The binder covers a stretch of β-strands and their flanking loops on the Activator of Hsp90 ATPase homolog 1-like protein from Reichenbachiella. It is an 83-residue minibinder that lays its first and third helices against this surface. All structures and outcomes here come from computational prediction, and real binding may differ.

Target sequence: MKRLEKKYLVKTNEKLFYEALTNQANVSQWSGASAIMHEEAGTAFSLWGGSIVGINTKVARNQLVQQWKEKNWANYSKVSFEWKAGEEGLEVYLIHTDIPDGSFQNIKRGWDEHYMNPLITWLESNNL

Starting binder: HKTFVEVFLEYARKIADAEEAGEDEKVLQNVIELVDTIQEMYKNGEITKKQLMNLIQYIIAVNGKYLGGYLDKLKELLKKLSQ

In silico complex, binder last:
Amino acid sequence: MKRLEKKYLVKTNEKLFYEALTNQANVSQWSGASAIMHEEAGTAFSLWGGSIVGINTKVARNQLVQQWKEKNWANYSKVSFEWKAGEEGLEVYLIHTDIPDGSFQNIKRGWDEHYMNPLITWLESNNL
Amino acid sequence: HKTFVEVFLEYARKIADAEEAGEDEKVLQNVIELVDTIQEMYKNGEITKKQLMNLIQYIIAVNGKYLGGYLDKLKELLKKLSQ
Repeated sequence: MKRLEKKYLVKTNEKLFYEALTNQANVSQWSGASAIMHEEAGTAFSLWGGSIVGINTKVARNQLVQQWKEKNWANYSKVSFEWKAGEEGLEVYLIHTDIPDGSFQNIKRGWDEHYMNPLITWLESNNL
Repeated sequence: HKTFVEVFLEYARKIADAEEAGEDEKVLQNVIELVDTIQEMYKNGEITKKQLMNLIQYIIAVNGKYLGGYLDKLKELLKKLSQ
């Protein structure tokens, strides 16, 4: 089992970032795929038509925690987002633990390529 | 006594195992059990209406191809809950 941490600086605010992660229509727009998402702890989610599935375990103004897996994984992993406003933009902290060893490099690359880059592009396009 | 998160994760694992094994009838059986369990939790005040509706939407989106006629039952339940 592997762990990764990533940090991002995003030209957005706390409210817009929260809504980008927790509003189903927003998730579908930036990911470009079908999603199920709700903003309550104890709600199930699906990303990219079910390629990633899980359940939201904590949902707060500046934090999202999830049990998170690829559909074909035997076990759930844990994803934790925290974010705070800083002088140069929103500071976003991602921690992903319990990643299957065989998936680690794909997950590490996929966080930038499939999740965060599209999300950031979408958020910064909607700053106005 | 299990929480909703524990119930969800337990059934999600059983469903995923049945899918990987190609056991379509077992997928359906576990979905039915999950829905029955969460409906009882909702009836008892243990989860919200929004949590119940979310899980039904999730099951339709993620497991819909396994459900056959049960899919229509879930869609009807979702319609009732949204009223």

The starting binder serves as the first lead. Its Asn54, in helix 3, rests against target Thr43 and hydrogen-bonds to His38 and the Ala44 backbone. What follows from changing Asn54 to Ile?

Result: Predicted affinity decreases, and no reliable bound arrangement emerges. The likely reason is that isoleucine's side chain cannot supply those hydrogen bonds.

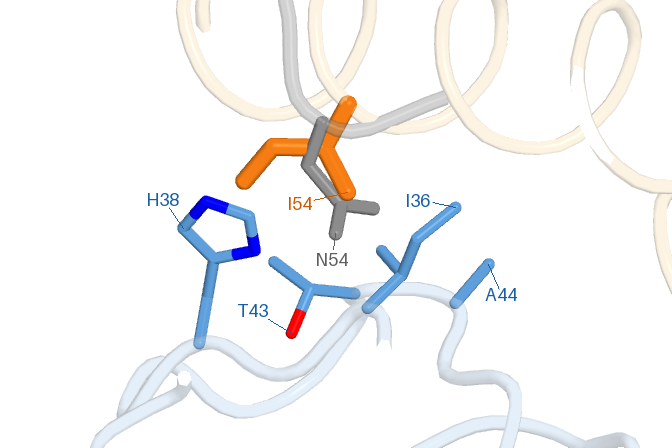
Asn54 to Ile beside target His38, Thr43 and Ala44, with the old side chain gray, the new one orange and target residues blue. In every panel, a dashed line is a polar contact in that particular model; the discussion ignores those that don't recur across predictions.

Tyr58, also in helix 3, lies against target Ala44, Phe45, Ser46 and Val53. How does Tyr58 to Phe fare?

Result: Predicted affinity is about the same, so the current lead stays. Phenylalanine keeps these contacts, suggesting that the ring matters more than the hydroxyl.

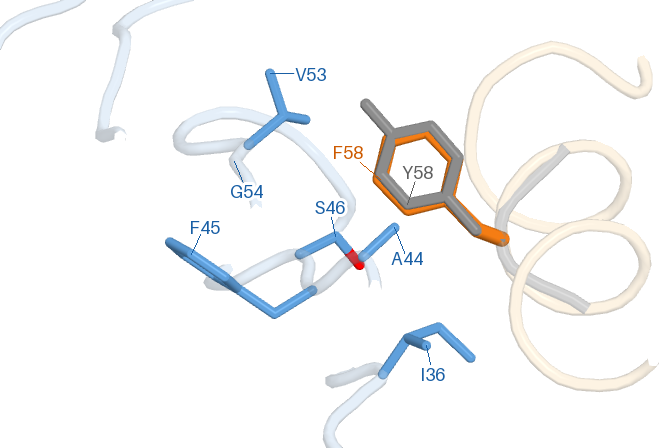
Tyr58 to Phe beside target Ala44, Phe45, Ser46 and Val53.

Gln51 in helix 3 hydrogen-bonds to the backbone of target Gly42. What does Gln51 to Glu do?

Result: The design is predicted to bind far worse, and its placement is uncertain. Glutamate cannot donate a side-chain hydrogen bond, and nearby target Glu40 may repel it.

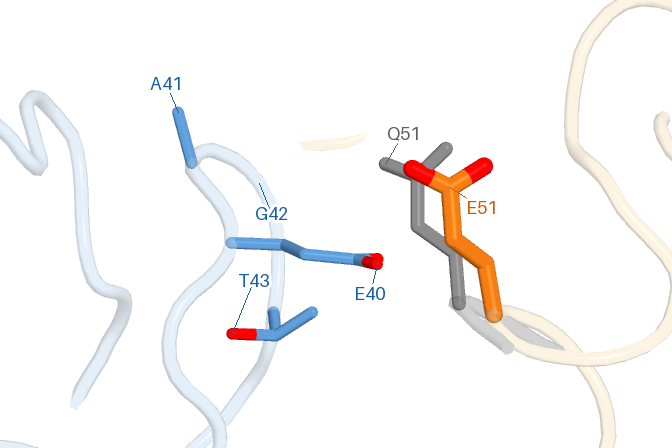
Gln51 to Glu near target Glu40, Ala41 and Gly42.

Next door, binder Lys50 leans on target Glu40. What is the effect of Lys50 to Asn?

Result: Predicted affinity increases, making this the current lead. Asn50 only grazes target His38 and Glu40, so the contacts do not explain the gain.

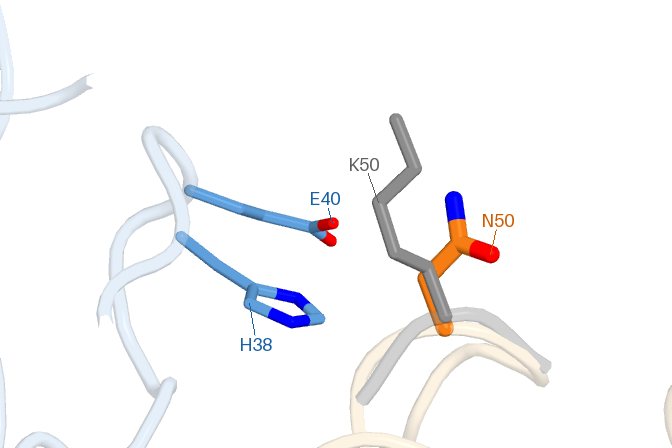
Lys50 to Asn near target His38 and Glu40.

Binder Asn54 still touches target His38 and Thr43 and bonds to the Ala44 backbone. How does Asn54 to His compare?

Result: Predicted affinity decreases sharply, with no dependable model of the complex. Histidine is polar, but its larger ring probably cannot match asparagine's bonding geometry.

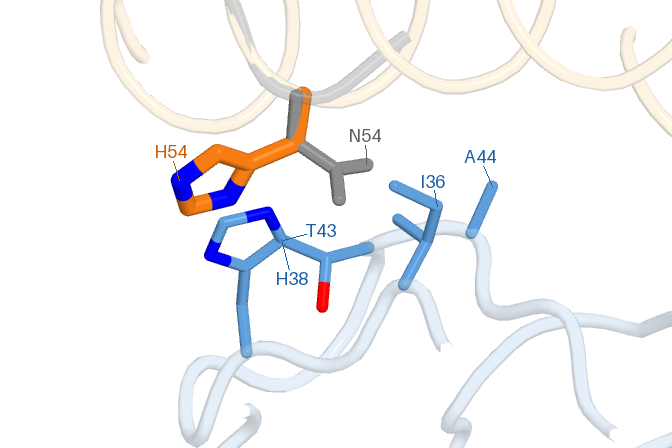
Asn54 to His beside target His38, Thr43 and Ala44.

Ala16 in helix 1 just reaches target Lys69. What happens with Ala16 to Gln?

Result: This design is predicted to bind better and becomes the current lead. Gln16 hydrogen-bonds to target Lys69 and the Trp73 backbone, so its longer reach plausibly secures this loop. Elsewhere, binder Asn50 and Gln51 settle against target His38 and Glu40, respectively, while binder Gln57 loses its bond to His38.

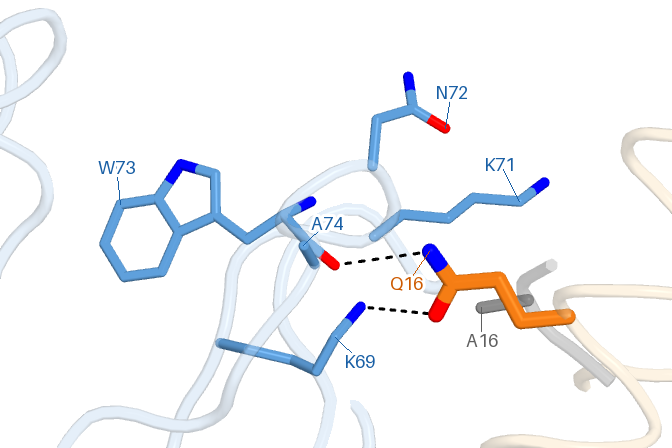
Ala16 to Gln near target Lys69 and Trp73.

Leu9 in helix 1 sits against target Tyr76. What comes of Leu9 to Glu?

Result: The design is predicted to bind worse. Glu9 still touches Tyr76, but a carboxylate probably pays for shedding water beside the aromatic ring.

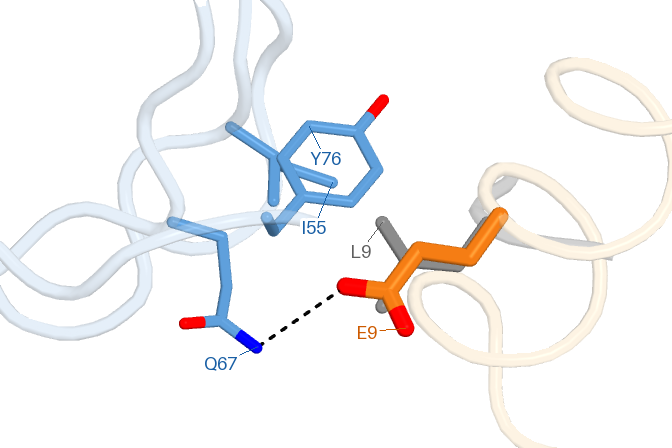
Leu9 to Glu near target Ile55, Gln67 and Tyr76.

Ala61 in helix 3 meets target Ile36. How does Ala61 to Leu turn out?

Result: There is a large decrease in predicted affinity. Leucine contacts Ile36 too and gains no new partner, so its bulk may simply be hard to accommodate.

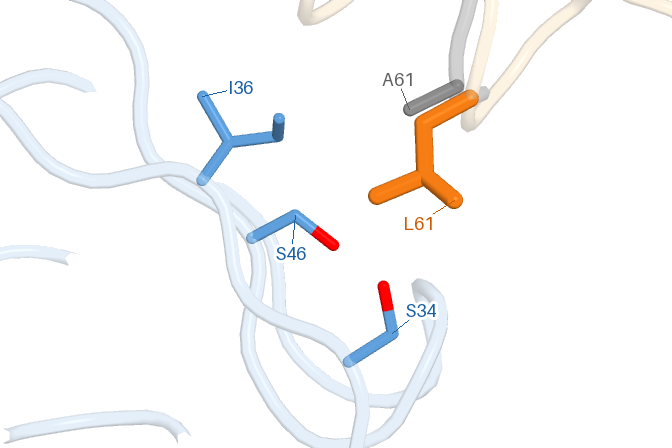
Ala61 to Leu near target Ser34, Ile36 and Ser46.

Phe8 in helix 1 covers target Ala44 and Ile55. What follows from Phe8 to Trp?

Result: Predicted affinity decreases greatly, and the binder cannot be placed reliably. The indole is probably too big for the space over these strands.

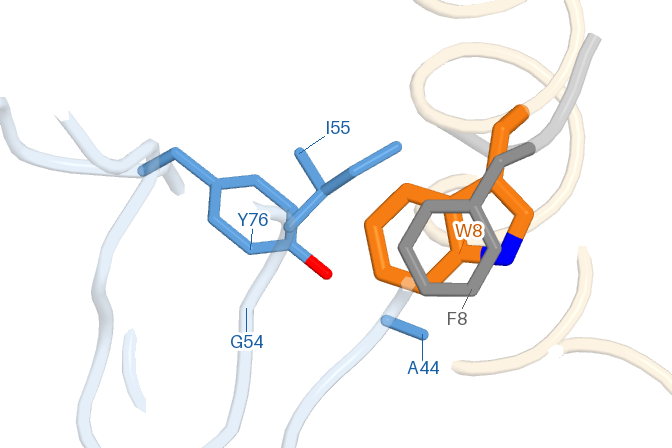
Phe8 to Trp among target Ala44, Gly54, Ile55 and Tyr76.

Binder Gln16 bonds to target Lys69 and the Trp73 backbone. What does Gln16 to Tyr do?

Result: Predicted affinity increases, and the change is carried forward. Tyr16 trades those bonds for one to the target's Asn72 backbone and lies along Asn72, Trp73 and Ala74. Broader coverage of the loop may explain the gain; binder Phe8 also picks up target Gly54.

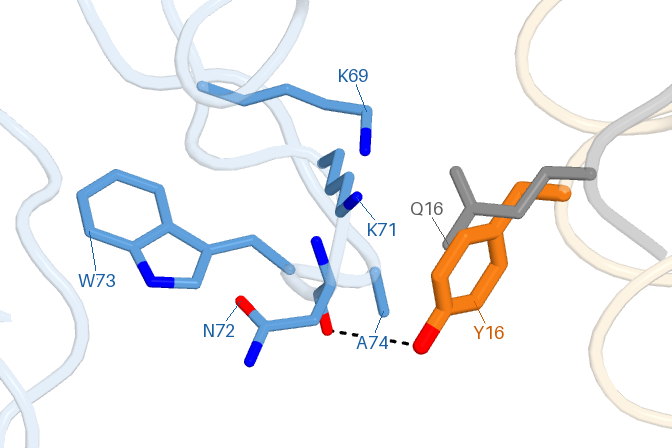
Gln16 to Tyr near target Lys69, Asn72, Trp73 and Ala74.

Phe4 in helix 1 contacts target Gly42 and Ile55, while Gln57 in helix 3 brushes target Ile36. How do Phe4 to Val and Gln57 to Glu fare together?

Result: The design is predicted to bind better and takes over as the current lead. Val4 keeps only Gly42, and Glu57 skims target Gln24, Ile36 and His38. Binder Val5 gains target Thr57 and binder Phe8 gains Tyr76, while helix 3 loses its bond to Gly42 and some packing on Ser46 and Ile36. Helix 1 may seat better, but this comparison cannot separate the changes.

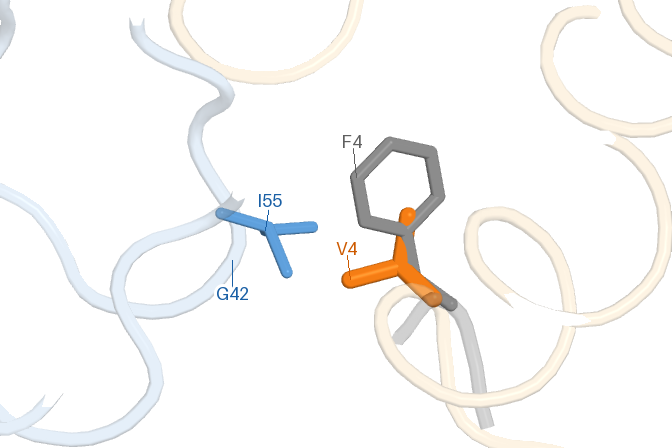
Phe4 to Val beside target Gly42 and Ile55.

Binder Tyr16 bonds to the target's Asn72 backbone and touches Trp73 and Ala74, while binder Glu57 makes only glancing contacts. What about Tyr16 to Gln with Glu57 to Gln?

Result: Predicted affinity holds roughly steady, and the current lead stays. Gln16 regains its bonds to target Lys69 and Trp73, and helix 3 adds packing on His38, Ser46 and Ile36, perhaps offsetting the lost ring. Only Val4 distinguishes this design from the earlier Gln16 lead, which suggests that valine helps.

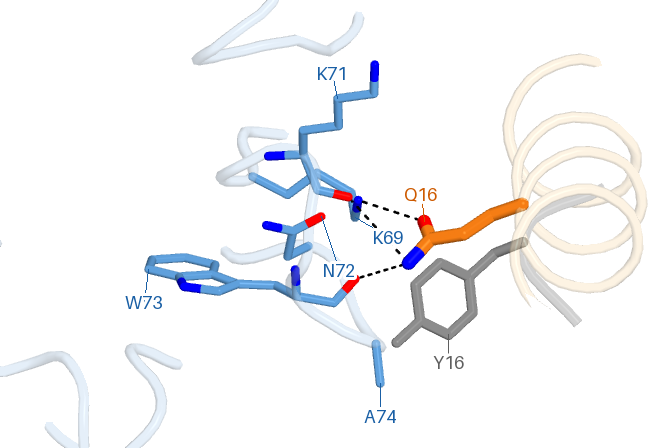
Tyr16 to Gln near target Lys69, Asn72, Trp73 and Ala74.

Binder Phe8 now touches target Ala44, Gly54, Ile55 and Tyr76, and Arg13 in helix 1 hydrogen-bonds to target Asn75. What happens with Phe8 to Tyr plus Arg13 to Pro?

Result: Predicted affinity decreases. Tyr8 adds hydrogen bonds to target Tyr76 and the Gly54 backbone, while Pro13 touches Tyr76 in place of Asn75. Binder Ala12 loses Tyr76, and binder Tyr16 moves from Trp73 and Ala74 to Lys71. Proline may distort the helix, though either change could be responsible.

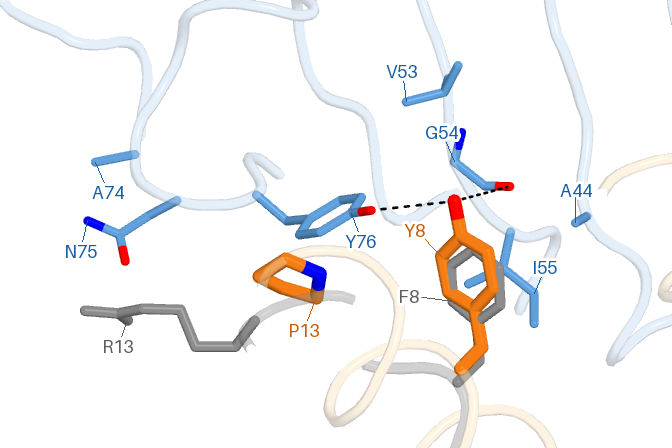
Phe8 to Tyr and Arg13 to Pro near target Gly54, Asn75 and Tyr76.

In the current lead, Ala61 scarcely reaches target Ile36. How does Ala61 to Arg compare?

Result: The design is predicted to bind much worse and finds no convincing placement. Together with leucine, this points to a size limit whatever the polarity.

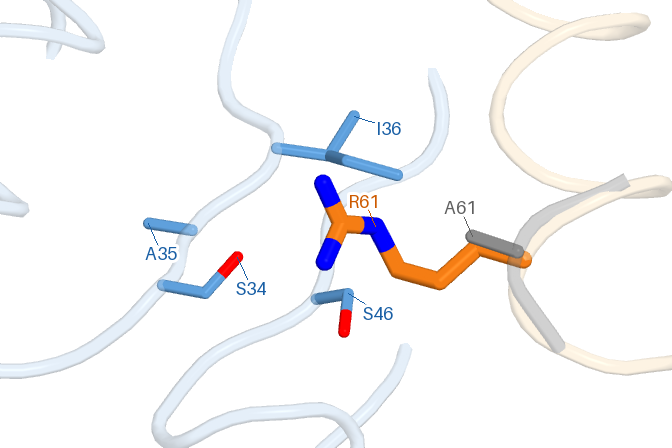
Ala61 to Arg, overlaid on the earlier design's pose, near target Ser34, Ile36 and Ser46.

Ala12 in helix 1 rests on target Tyr76. What is the effect of Ala12 to Leu?

Result: Predicted affinity decreases steeply. Leu12 hardly meets Tyr76. Although binder Leu9 gains target Ile55, binder Val5 loses Thr57 and binder Phe8 loses Gly54 and Tyr76, as if the larger side chain levers the helix out of position.

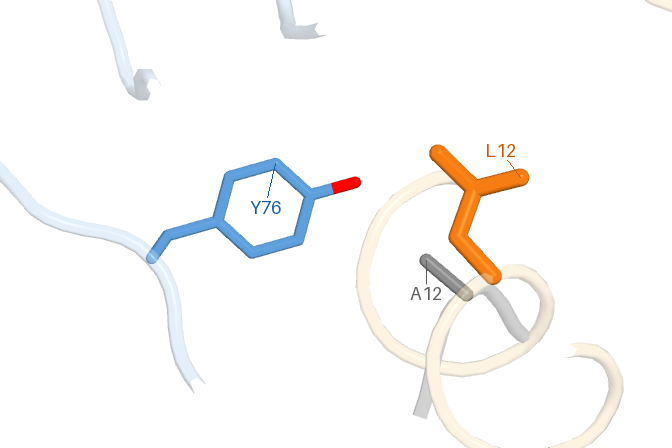
Ala12 to Leu beside target Tyr76.

Val62 in helix 3 lightly touches target Val53. What comes of Val62 to Leu?

Result: This design is predicted to bind far worse. Leu62 makes only faint contact with target Val53 and Tyr76, which leaves so large a loss unexplained.

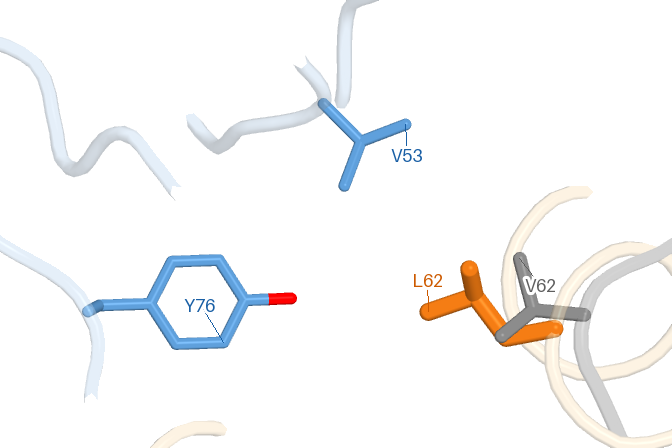
Val62 to Leu near target Val53 and Tyr76, with the old binder overlaid on the new pose.

Binder Arg13 bonds to target Asn75, and binder Tyr58 covers target Ala44, Phe45 and Val53. How does Arg13 to Tyr fare alongside Tyr58 to Phe?

Result: Predicted affinity is essentially unchanged, and neither change is kept. Tyr13 lies against target Asn75 and Tyr76 and bonds to the Tyr76 backbone, plausibly making up for arginine's bond. Phe58 again preserves the ring's contacts.

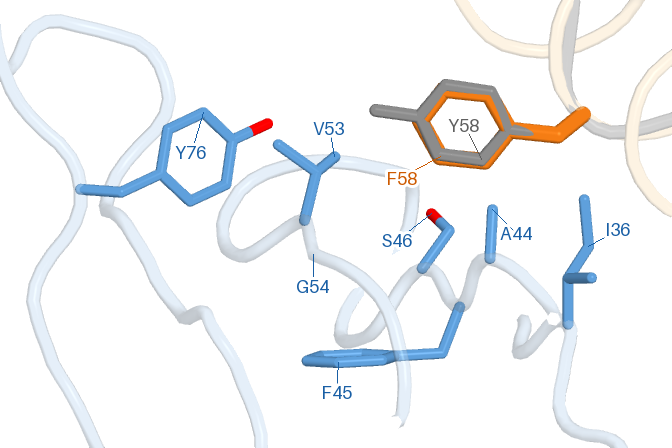
Tyr58 to Phe beside target Ala44, Phe45 and Val53.

The current lead retains Arg13 and its bond to target Asn75. What does Arg13 to Phe do?

Result: Predicted affinity decreases greatly, leaving the bound arrangement in doubt. Unlike arginine or tyrosine, phenylalanine has no side-chain hydrogen-bond donor, which this position may need.

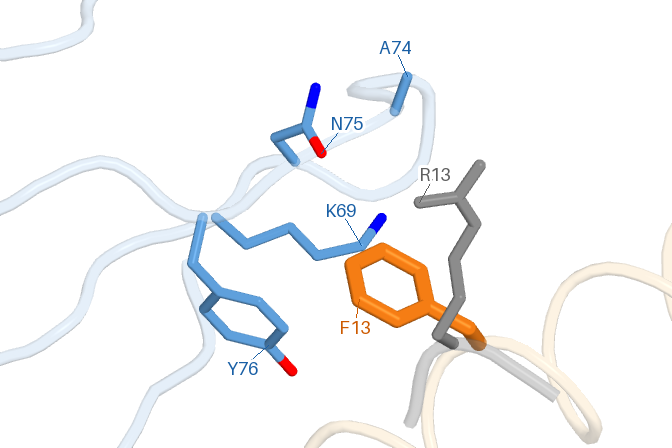
Arg13 to Phe near target Ala74, Asn75 and Tyr76.

Binder Asn50 now hydrogen-bonds to target His38 and Glu40, and binder Asn54 to the target's Ala44 backbone. What follows from Asn50 to Leu with Asn54 to Met?

Result: The design is predicted to bind much worse. Leu50 touches target His38 and Glu40, and Met54 touches Met37, His38 and Thr43, but the hydrogen bonds are gone. Their loss is the likely cause, though each change's share is unknown.

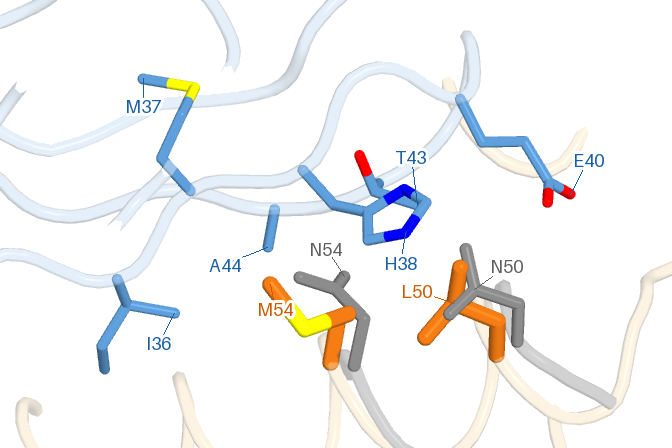
Asn50 to Leu and Asn54 to Met near target His38, Glu40, Thr43 and Ala44.

The best design overall carries Phe4 to Val, Ala16 to Tyr, Lys50 to Asn and Gln57 to Glu, and is predicted to bind far better than the starting binder.

Its sequence: HKTVVEVFLEYARKIYDAEEAGEDEKVLQNVIELVDTIQEMYKNGEITKNQLMNLIEYIIAVNGKYLGGYLDKLKELLKKLSQ

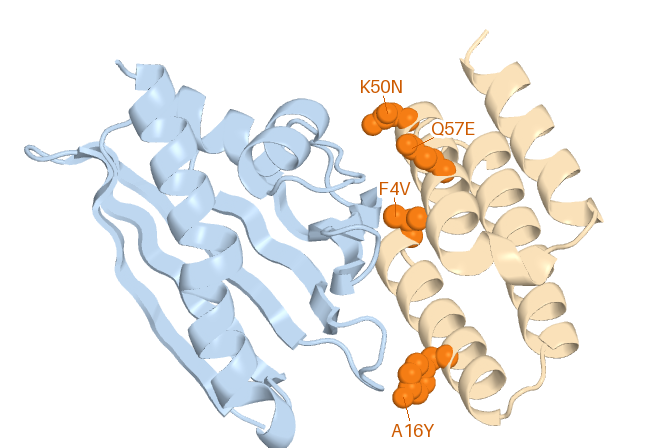
The final complex, with the target pale blue, the binder pale orange and side chains that differ from the start as orange spheres.

Against this target, the predictions favor a closely fitted hydrophobic center. Binder Phe8, supported by Val5, Leu9 and Ala12, covers the patch around target Ile55 and Tyr76, while tyrosine or phenylalanine at binder position 58 covers target Ala44, Phe45 and Val53. Valine appears preferable to phenylalanine at binder position 4.

Around that center they favor hydrogen-bonding side chains on the binder: Asn54 for the target's Ala44 backbone, Asn50 and neutral Gln51 near target Glu40, arginine or perhaps tyrosine at 13, and tyrosine or glutamine at 16 to reach the loop around target Trp73.

They disfavor extra bulk at binder positions 12, 61 and 62, tryptophan at 8, glutamate at 9 or 51, phenylalanine at 13, and replacing Asn54.